The binder covers a target surface formed by a helix rich in aromatic side chains, the neighboring strands and a loop near the N-terminus. The target is a NUDIX domain-containing protein from Massilia, possibly one domain of it, and the binder is an 85-residue minibinder.

Target sequence: MNAQWCTGPYPADLPVKQIYALIFDAQGRLLLQDDGGRYNLPGGKPEAGEDLILTLQRECLEESQVTMRAIQYLGYVRVGDAQGDYAQVRMVASLDMALPVGIDVATGKSYGRVMVEPEKAIALLGWGEHGRQQIEFAAWIFSHYMKRTALAHDIENLPAGLY

Starting binder, the first working design: MEEIKERLKKFIEGMAGGDPNPEKIAEELMEVMKAIDEYEEEYEEMDEEDEEILEALISILMMAIQNGSGDSEMMRKLLRILDRM

A model of the two together, with the target as the first chain:
Amino acid sequence: MNAQWCTGPYPADLPVKQIYALIFDAQGRLLLQDDGGRYNLPGGKPEAGEDLILTLQRECLEESQVTMRAIQYLGYVRVGDAQGDYAQVRMVASLDMALPVGIDVATGKSYGRVMVEPEKAIALLGWGEHGRQQIEFAAWIFSHYMKRTALAHDIENLPAGLY
Amino acid sequence: MEEIKERLKKFIEGMAGGDPNPEKIAEELMEVMKAIDEYEEEYEEMDEEDEEILEALISILMMAIQNGSGDSEMMRKLLRILDRM
Repeated sequence: MNAQWCTGPYPADLPVKQIYALIFDAQGRLLLQDDGGRYNLPGGKPEAGEDLILTLQRECLEESQVTMRAIQYLGYVRVGDAQGDYAQVRMVASLDMALPVGIDVATGKSYGRVMVEPEKAIALLGWGEHGRQQIEFAAWIFSHYMKRTALAHDIENLPAGLY
Repeated sequence: MEEIKERLKKFIEGMAGGDPNPEKIAEELMEVMKAIDEYEEEYEEMDEEDEEILEALISILMMAIQNGSGDSEMMRKLLRILDRM
């Protein structure tokens, strides 16, 4: 199995299996899920009829009890395995609300939620080079674009390439 | 500012090309980011006009990323805007 960070829209013939969010707070820290010392980004698989933005919003609320603003398409990870290639879509977003950490009613699980500096997130995730690439780019976009346009939060204004 | 413009032009042309190479495109993106970071480090006290130009260049970058290979007319518009800056 291999994974490659890719910039630009994912190809139409590459199936999208999951979507994940890189969520930054005002201090530029990245949200990670802490599952007993195993770290990941919030996200998951689309449900039937669900678009990617709705999937992301639902998964982040269910798994991490957060809402997001200014959701922007960042890119995708091309994953290759024995059954063929697929995409994991990555969105970058600003943290909106963080509700008390709770138990996911669908699974009965409780995940920790941590906000860490991007360099620490790279180390905690341990994904190697593709993880470094996507997190460095996300943090750069957040710093240079999303913070400067903090009031630009309307999902309806996303570029057409995301739909 | 001219280096940023050149790197951004190369990035957009690479995404608009007939046979885009994801690894090459990723490298060109990193060069755009590096050029912007170096400019900001050298000119930490930018005036308002230069800040507006930089914001426009970053907006062009975001539009290219989000509309990449799917809209060659958009890519040509971005290149024309870039040439006039």

All structures and effects on binding described here are computed, not measured.

## Mutant 1: F11W/E23R/L61F/Q66N

Binder F11 rests on target T7, E23 grazes Q4, L61 lies against W140, and Q66 hydrogen-bonds to Q72 and the Y73 backbone. Our model suggests that these replacements hinder recognition of the target. No reliable pose emerges, and the loss cannot be assigned to any one of them.

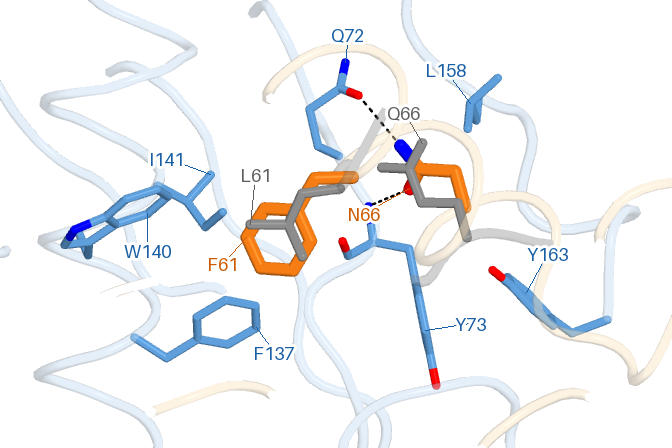
Q66N and L61F near target Q72, Y73 and W140, with old side chains gray, new ones orange and target residues blue. Here and below, any dashes link polar atoms that lie close in one sampled model; the description keeps to bonds found in a majority of the models.

## Mutant 2: I65V

Binder I65, in helix 3, contacts target T7 and F137. Once I65V is introduced, the predicted interaction weakens sharply. The binder has no dependable placement. Valine is one methyl group smaller, and this version of the interface may be unable to spare that packing.

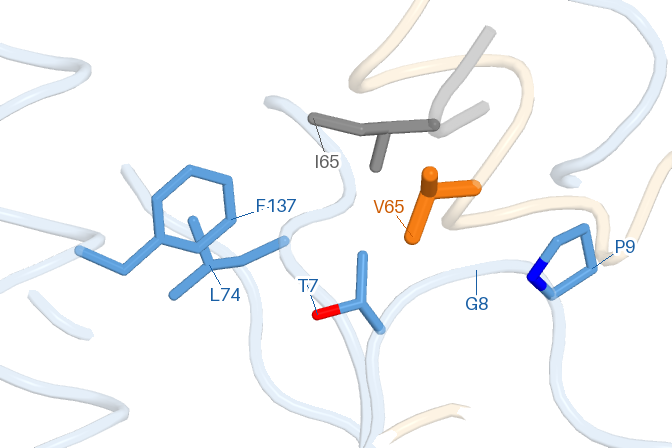
I65V, laid onto the earlier pose, near target T7, L74 and F137.

## Mutant 3: E55W

Binder E55 only brushes target R148. After E55W, the binder is expected to bind much more loosely. Its position becomes uncertain. Trading a negative charge near arginine for a bulky ring may be costly, but so faint a contact does not explain the size of the effect.

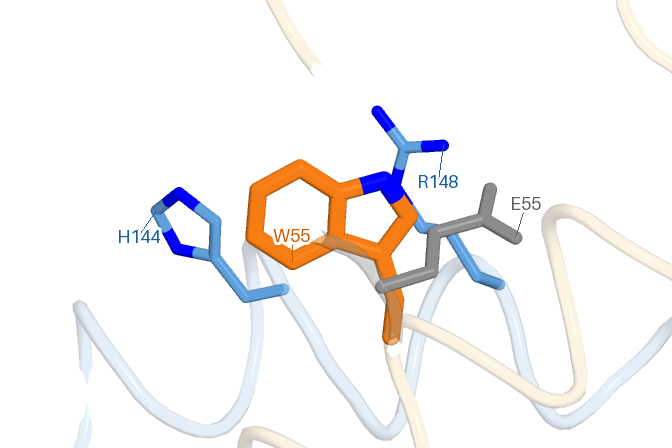
E55W near target H144 and R148.

## Mutant 4: E23S/E40Q/L61K/Q66M

Binder E40 hydrogen-bonds to target H144 and forms a salt bridge with R148. E23 skims Q4, L61 meets W140, and Q66 bonds to Q72 and Y73. The replacements leave a much weaker predicted binder, with no trustworthy pose. Glutamine cannot form the salt bridge, methionine lacks the hydrogen-bonding amide, and lysine adds charge to a hydrophobic contact, so any of these could contribute.

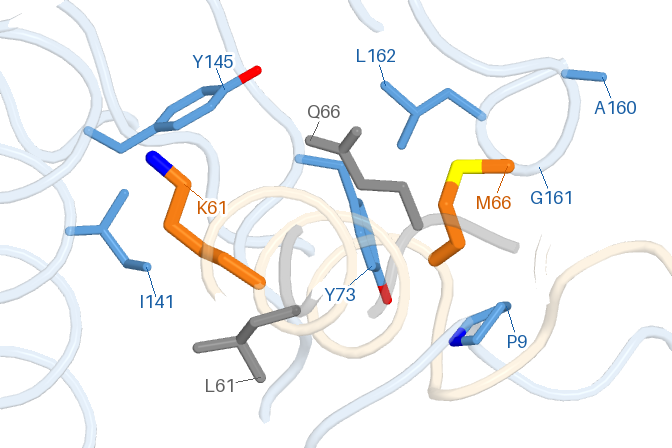
Q66M and L61K, laid onto the earlier pose, near target Y73, I141 and Y145.

## Mutant 5: A26N/I65V

Binder A26, in helix 2, has no steady target contact, while I65 touches T7 and F137. A26N/I65V is predicted to favor binding strongly and becomes the working design. N26 hydrogen-bonds to target T7 and the W5 backbone. V65 retains both partners, although binder I58 loses contact with H144.

Because I65V alone fares poorly, the gain over that mutant belongs to A26N. Its amide probably anchors helix 2 to the target's N-terminal strand, making the smaller residue at 65 tolerable.

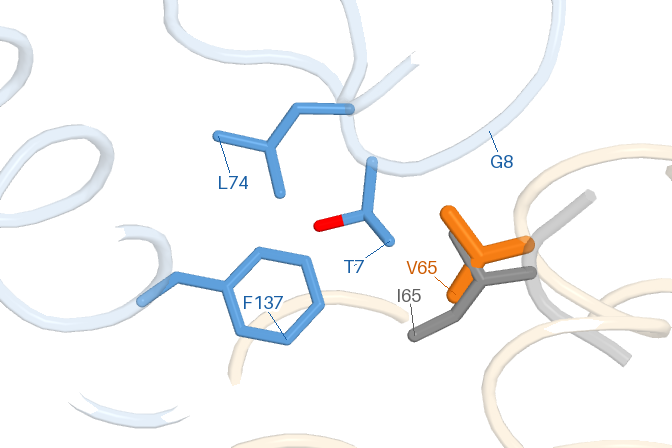
I65V near target T7, L74 and F137.

## Mutant 6: N26D

Binder N26 bonds to target T7 and the W5 backbone. The modelled interface after N26D is plausibly far less stable, and no pose is clearly preferred. Aspartate is about the same size but cannot donate a side-chain hydrogen bond, which suggests that this site needs a donor, a neutral group, or both.

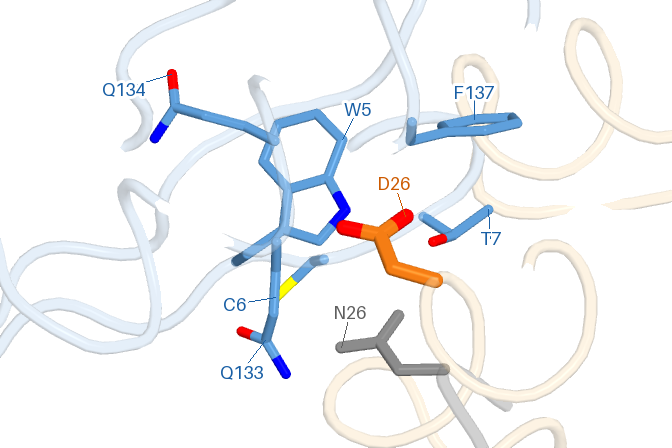
N26D, laid onto the earlier pose, near target W5, C6 and T7.

## Mutant 7: M33Q/L54M/L61A/M62F

Binder M33 lies across target F137 and W140, L54 grazes R148, L61 contacts W140, and M62 meets I141 and Y145. Our model suggests that this combination greatly hinders recognition. No credible complex is obtained. Added polarity, lost volume and a rigid ring could each disturb the hydrophobic center, but their effects are not separated.

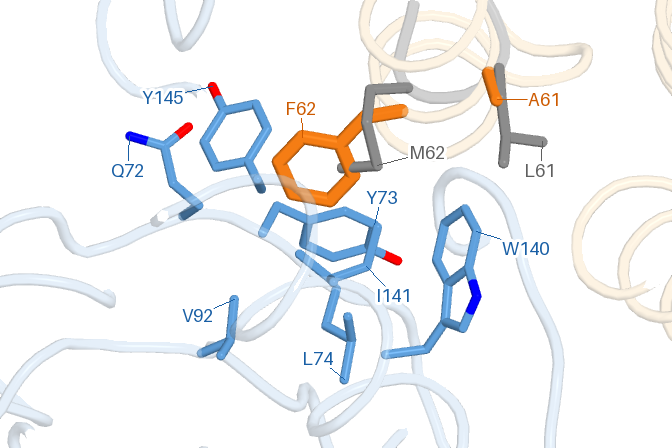
M62F and L61A near target W140, I141 and Y145.

## Mutant 8: L29V

Binder L29 sits against target T7 and F137. Once L29V is introduced, the modelled interaction strengthens, and the replacement joins the working design. V29 keeps the F137 contact but loses T7, while binder V65 gains contact with L74. The shorter side chain may let the helices seat more closely.

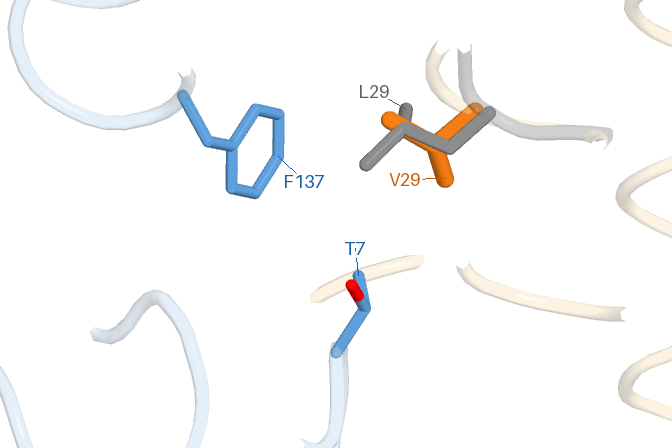
L29V near target T7 and F137.

## Mutant 9: N26W/D37L/L54Q/V65F

Binder N26 bonds to target W5 and T7, and D37 to W140 and H144. L54 brushes R148, and V65 contacts T7 and L74. After these replacements, the binder is predicted to bind far more loosely. Its pose is unresolved, perhaps because two polar anchors are removed as two large rings enter the interface.

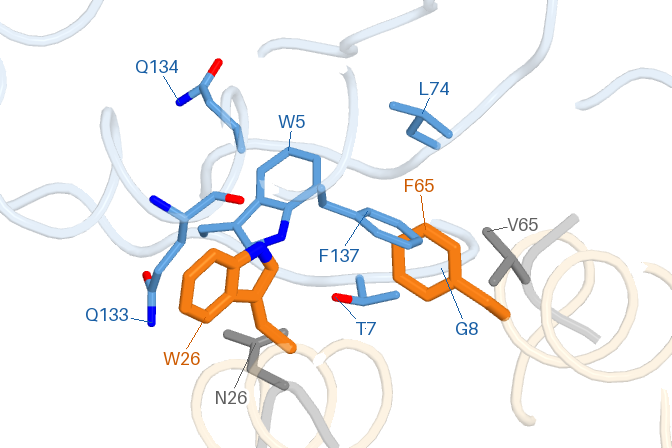
N26W and V65F, laid onto the earlier pose, near target W5, T7, L74 and F137.

## Mutant 10: Q66N

Binder Q66 hydrogen-bonds to target Q72 and the Y73 backbone, and also lies against Y73. Q66N leaves a markedly weaker predicted binder. N66 keeps only the Q72 bond, and the pose shifts. Binder N26 gains packing against T7 but loses its W5 bond, and P22 separates from C6. Asparagine, one methylene shorter, apparently cannot reach both partners.

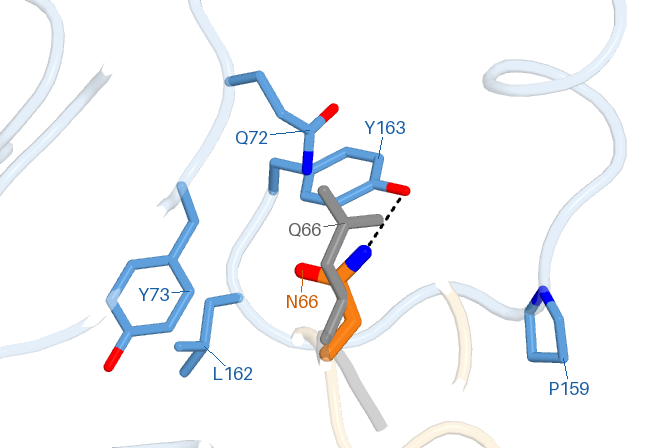
Q66N near target Q72 and Y73.

## Mutant 11: S59Q

Binder S59 makes marginal contact with target Y145. S59Q has an essentially neutral influence on predicted binding and is not retained. Q59 skims Y145, T149, H153 and I155, which suggests room for a longer side chain but no firm partner.

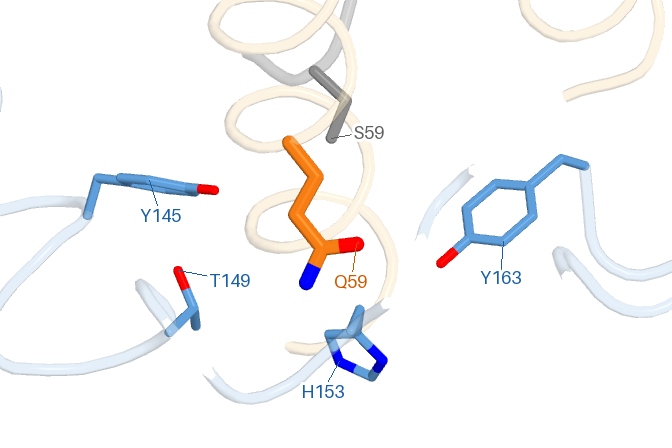
S59Q near target Y145, T149 and H153.

## Mutant 12: N26L/D37P

Binder N26 bonds to target W5 and T7, and D37 to W140 and H144. The computed interface after N26L/D37P is plausibly much less stable, with no well-defined placement. Neither new side chain can hydrogen-bond, and proline may also distort helix 2.

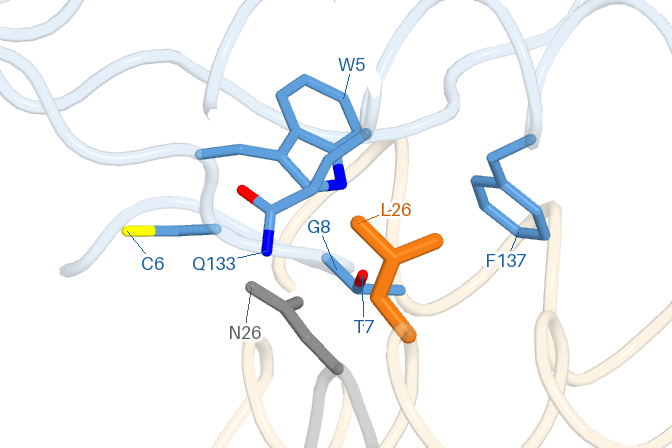
N26L, laid onto the earlier pose, near target W5 and T7.

## Mutant 13: D37L/E40H/I58A/N67L

Binder D37 bonds to target W140 and H144, while E40 pairs with H144 and R148. I58 contacts H144 and Y145, and N67 grazes P9. Our model suggests that these replacements severely hinder recognition. The complex is no longer reliably placed. Losing two acidic groups and a hydrophobic contact along one target helix may be responsible, though no replacement is isolated.

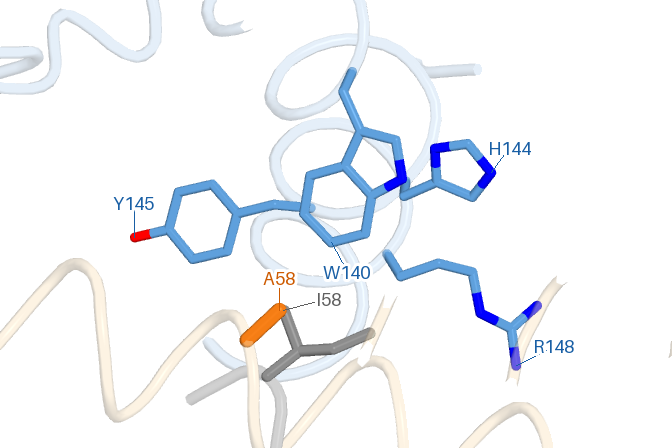
I58A near target W140, H144 and Y145.

## Mutant 14: S69N

Binder S69, in a loop, lightly touches target P9. Once S69N is introduced, the predicted interaction persists about unaltered, and the working design keeps serine. N69 has no steady partner, consistent with a peripheral position in this pose.

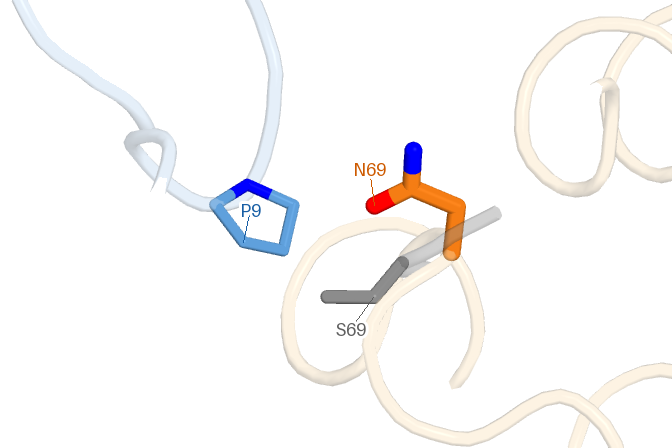
S69N near target P9.

## Mutant 15: M15L/I36V/Y43N/N67G

Binder M15 brushes target T7, G8 and P9, and I36 rests on W140. Y43 has no steady contact, and N67 skims P9. After these replacements, the binder is predicted to bind more tightly, and all four are kept. V36 still meets W140, L15 grazes T7 and P9, G67 stays near P9, and N43 remains without a partner.

Elsewhere, binder I58 gains contact with W140, and S69 hydrogen-bonds to the A12 backbone. The smaller valine may make room around W140, and glycine may let the loop settle, but no single replacement can be credited.

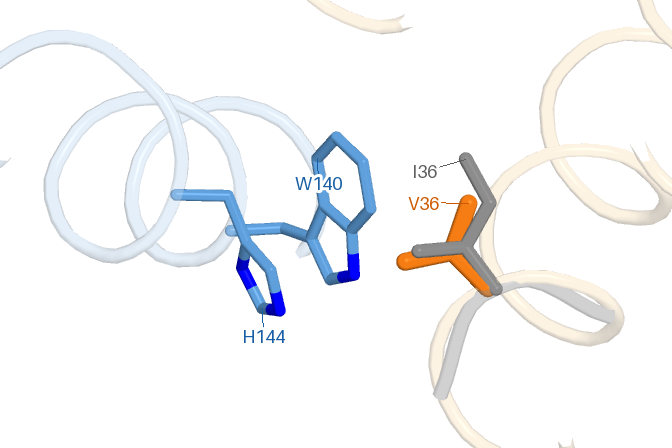
I36V near target W140 and H144.

## Final design and target preferences

Mutant 15 is the best design overall, carrying M15L/A26N/L29V/I36V/Y43N/I65V/N67G. Its interface is modelled with confidence, and its predicted binding is far better than that of the starting binder.

Final sequence: MEEIKERLKKFIEGLAGGDPNPEKINEEVMEVMKAVDEYEEENEEMDEEDEEILEALISILMMAVQGGSGDSEMMRKLLRILDRM

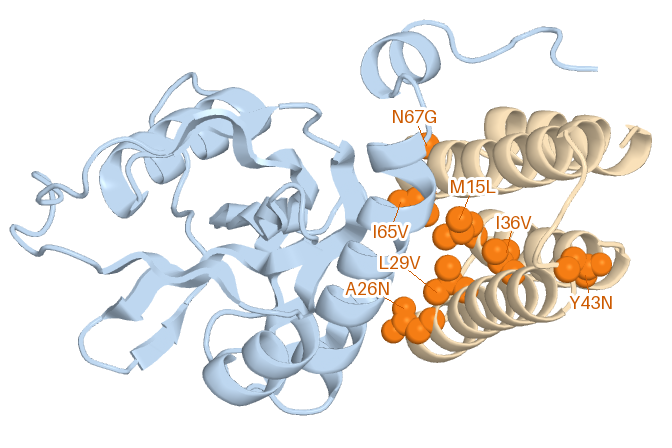
The final complex, with the target pale blue, the binder pale orange and side chains that differ from the start as orange spheres.

The predictions favor an aliphatic center bordered by polar anchors. Binder V29, M33, V36, I58, L61, M62 and V65 cover the hydrophobic patch around target F137, W140, I141, Y145 and L74. Valine outperforms leucine at 29, whereas valine at 65 is supported only alongside N26.

The best-supported anchors are neutral amides: asparagine at binder position 26 for target W5 and T7, and glutamine at 66, long enough for both Q72 and Y73. Acidic D37, bonded to target W140, and E40, paired with H144 and R148, appear worth keeping, although neither is tested alone. At the margin, binder F11 contacts target T7, P22 meets Q4 and C6, and S69 bonds to the Y10 and A12 backbone.

The predictions argue against aspartate at binder position 26, a shortened amide at 66 and tryptophan at 55. Less certainly, since the evidence comes from combined replacements, they also disfavor new aromatic rings, polar groups or alanine in the hydrophobic center.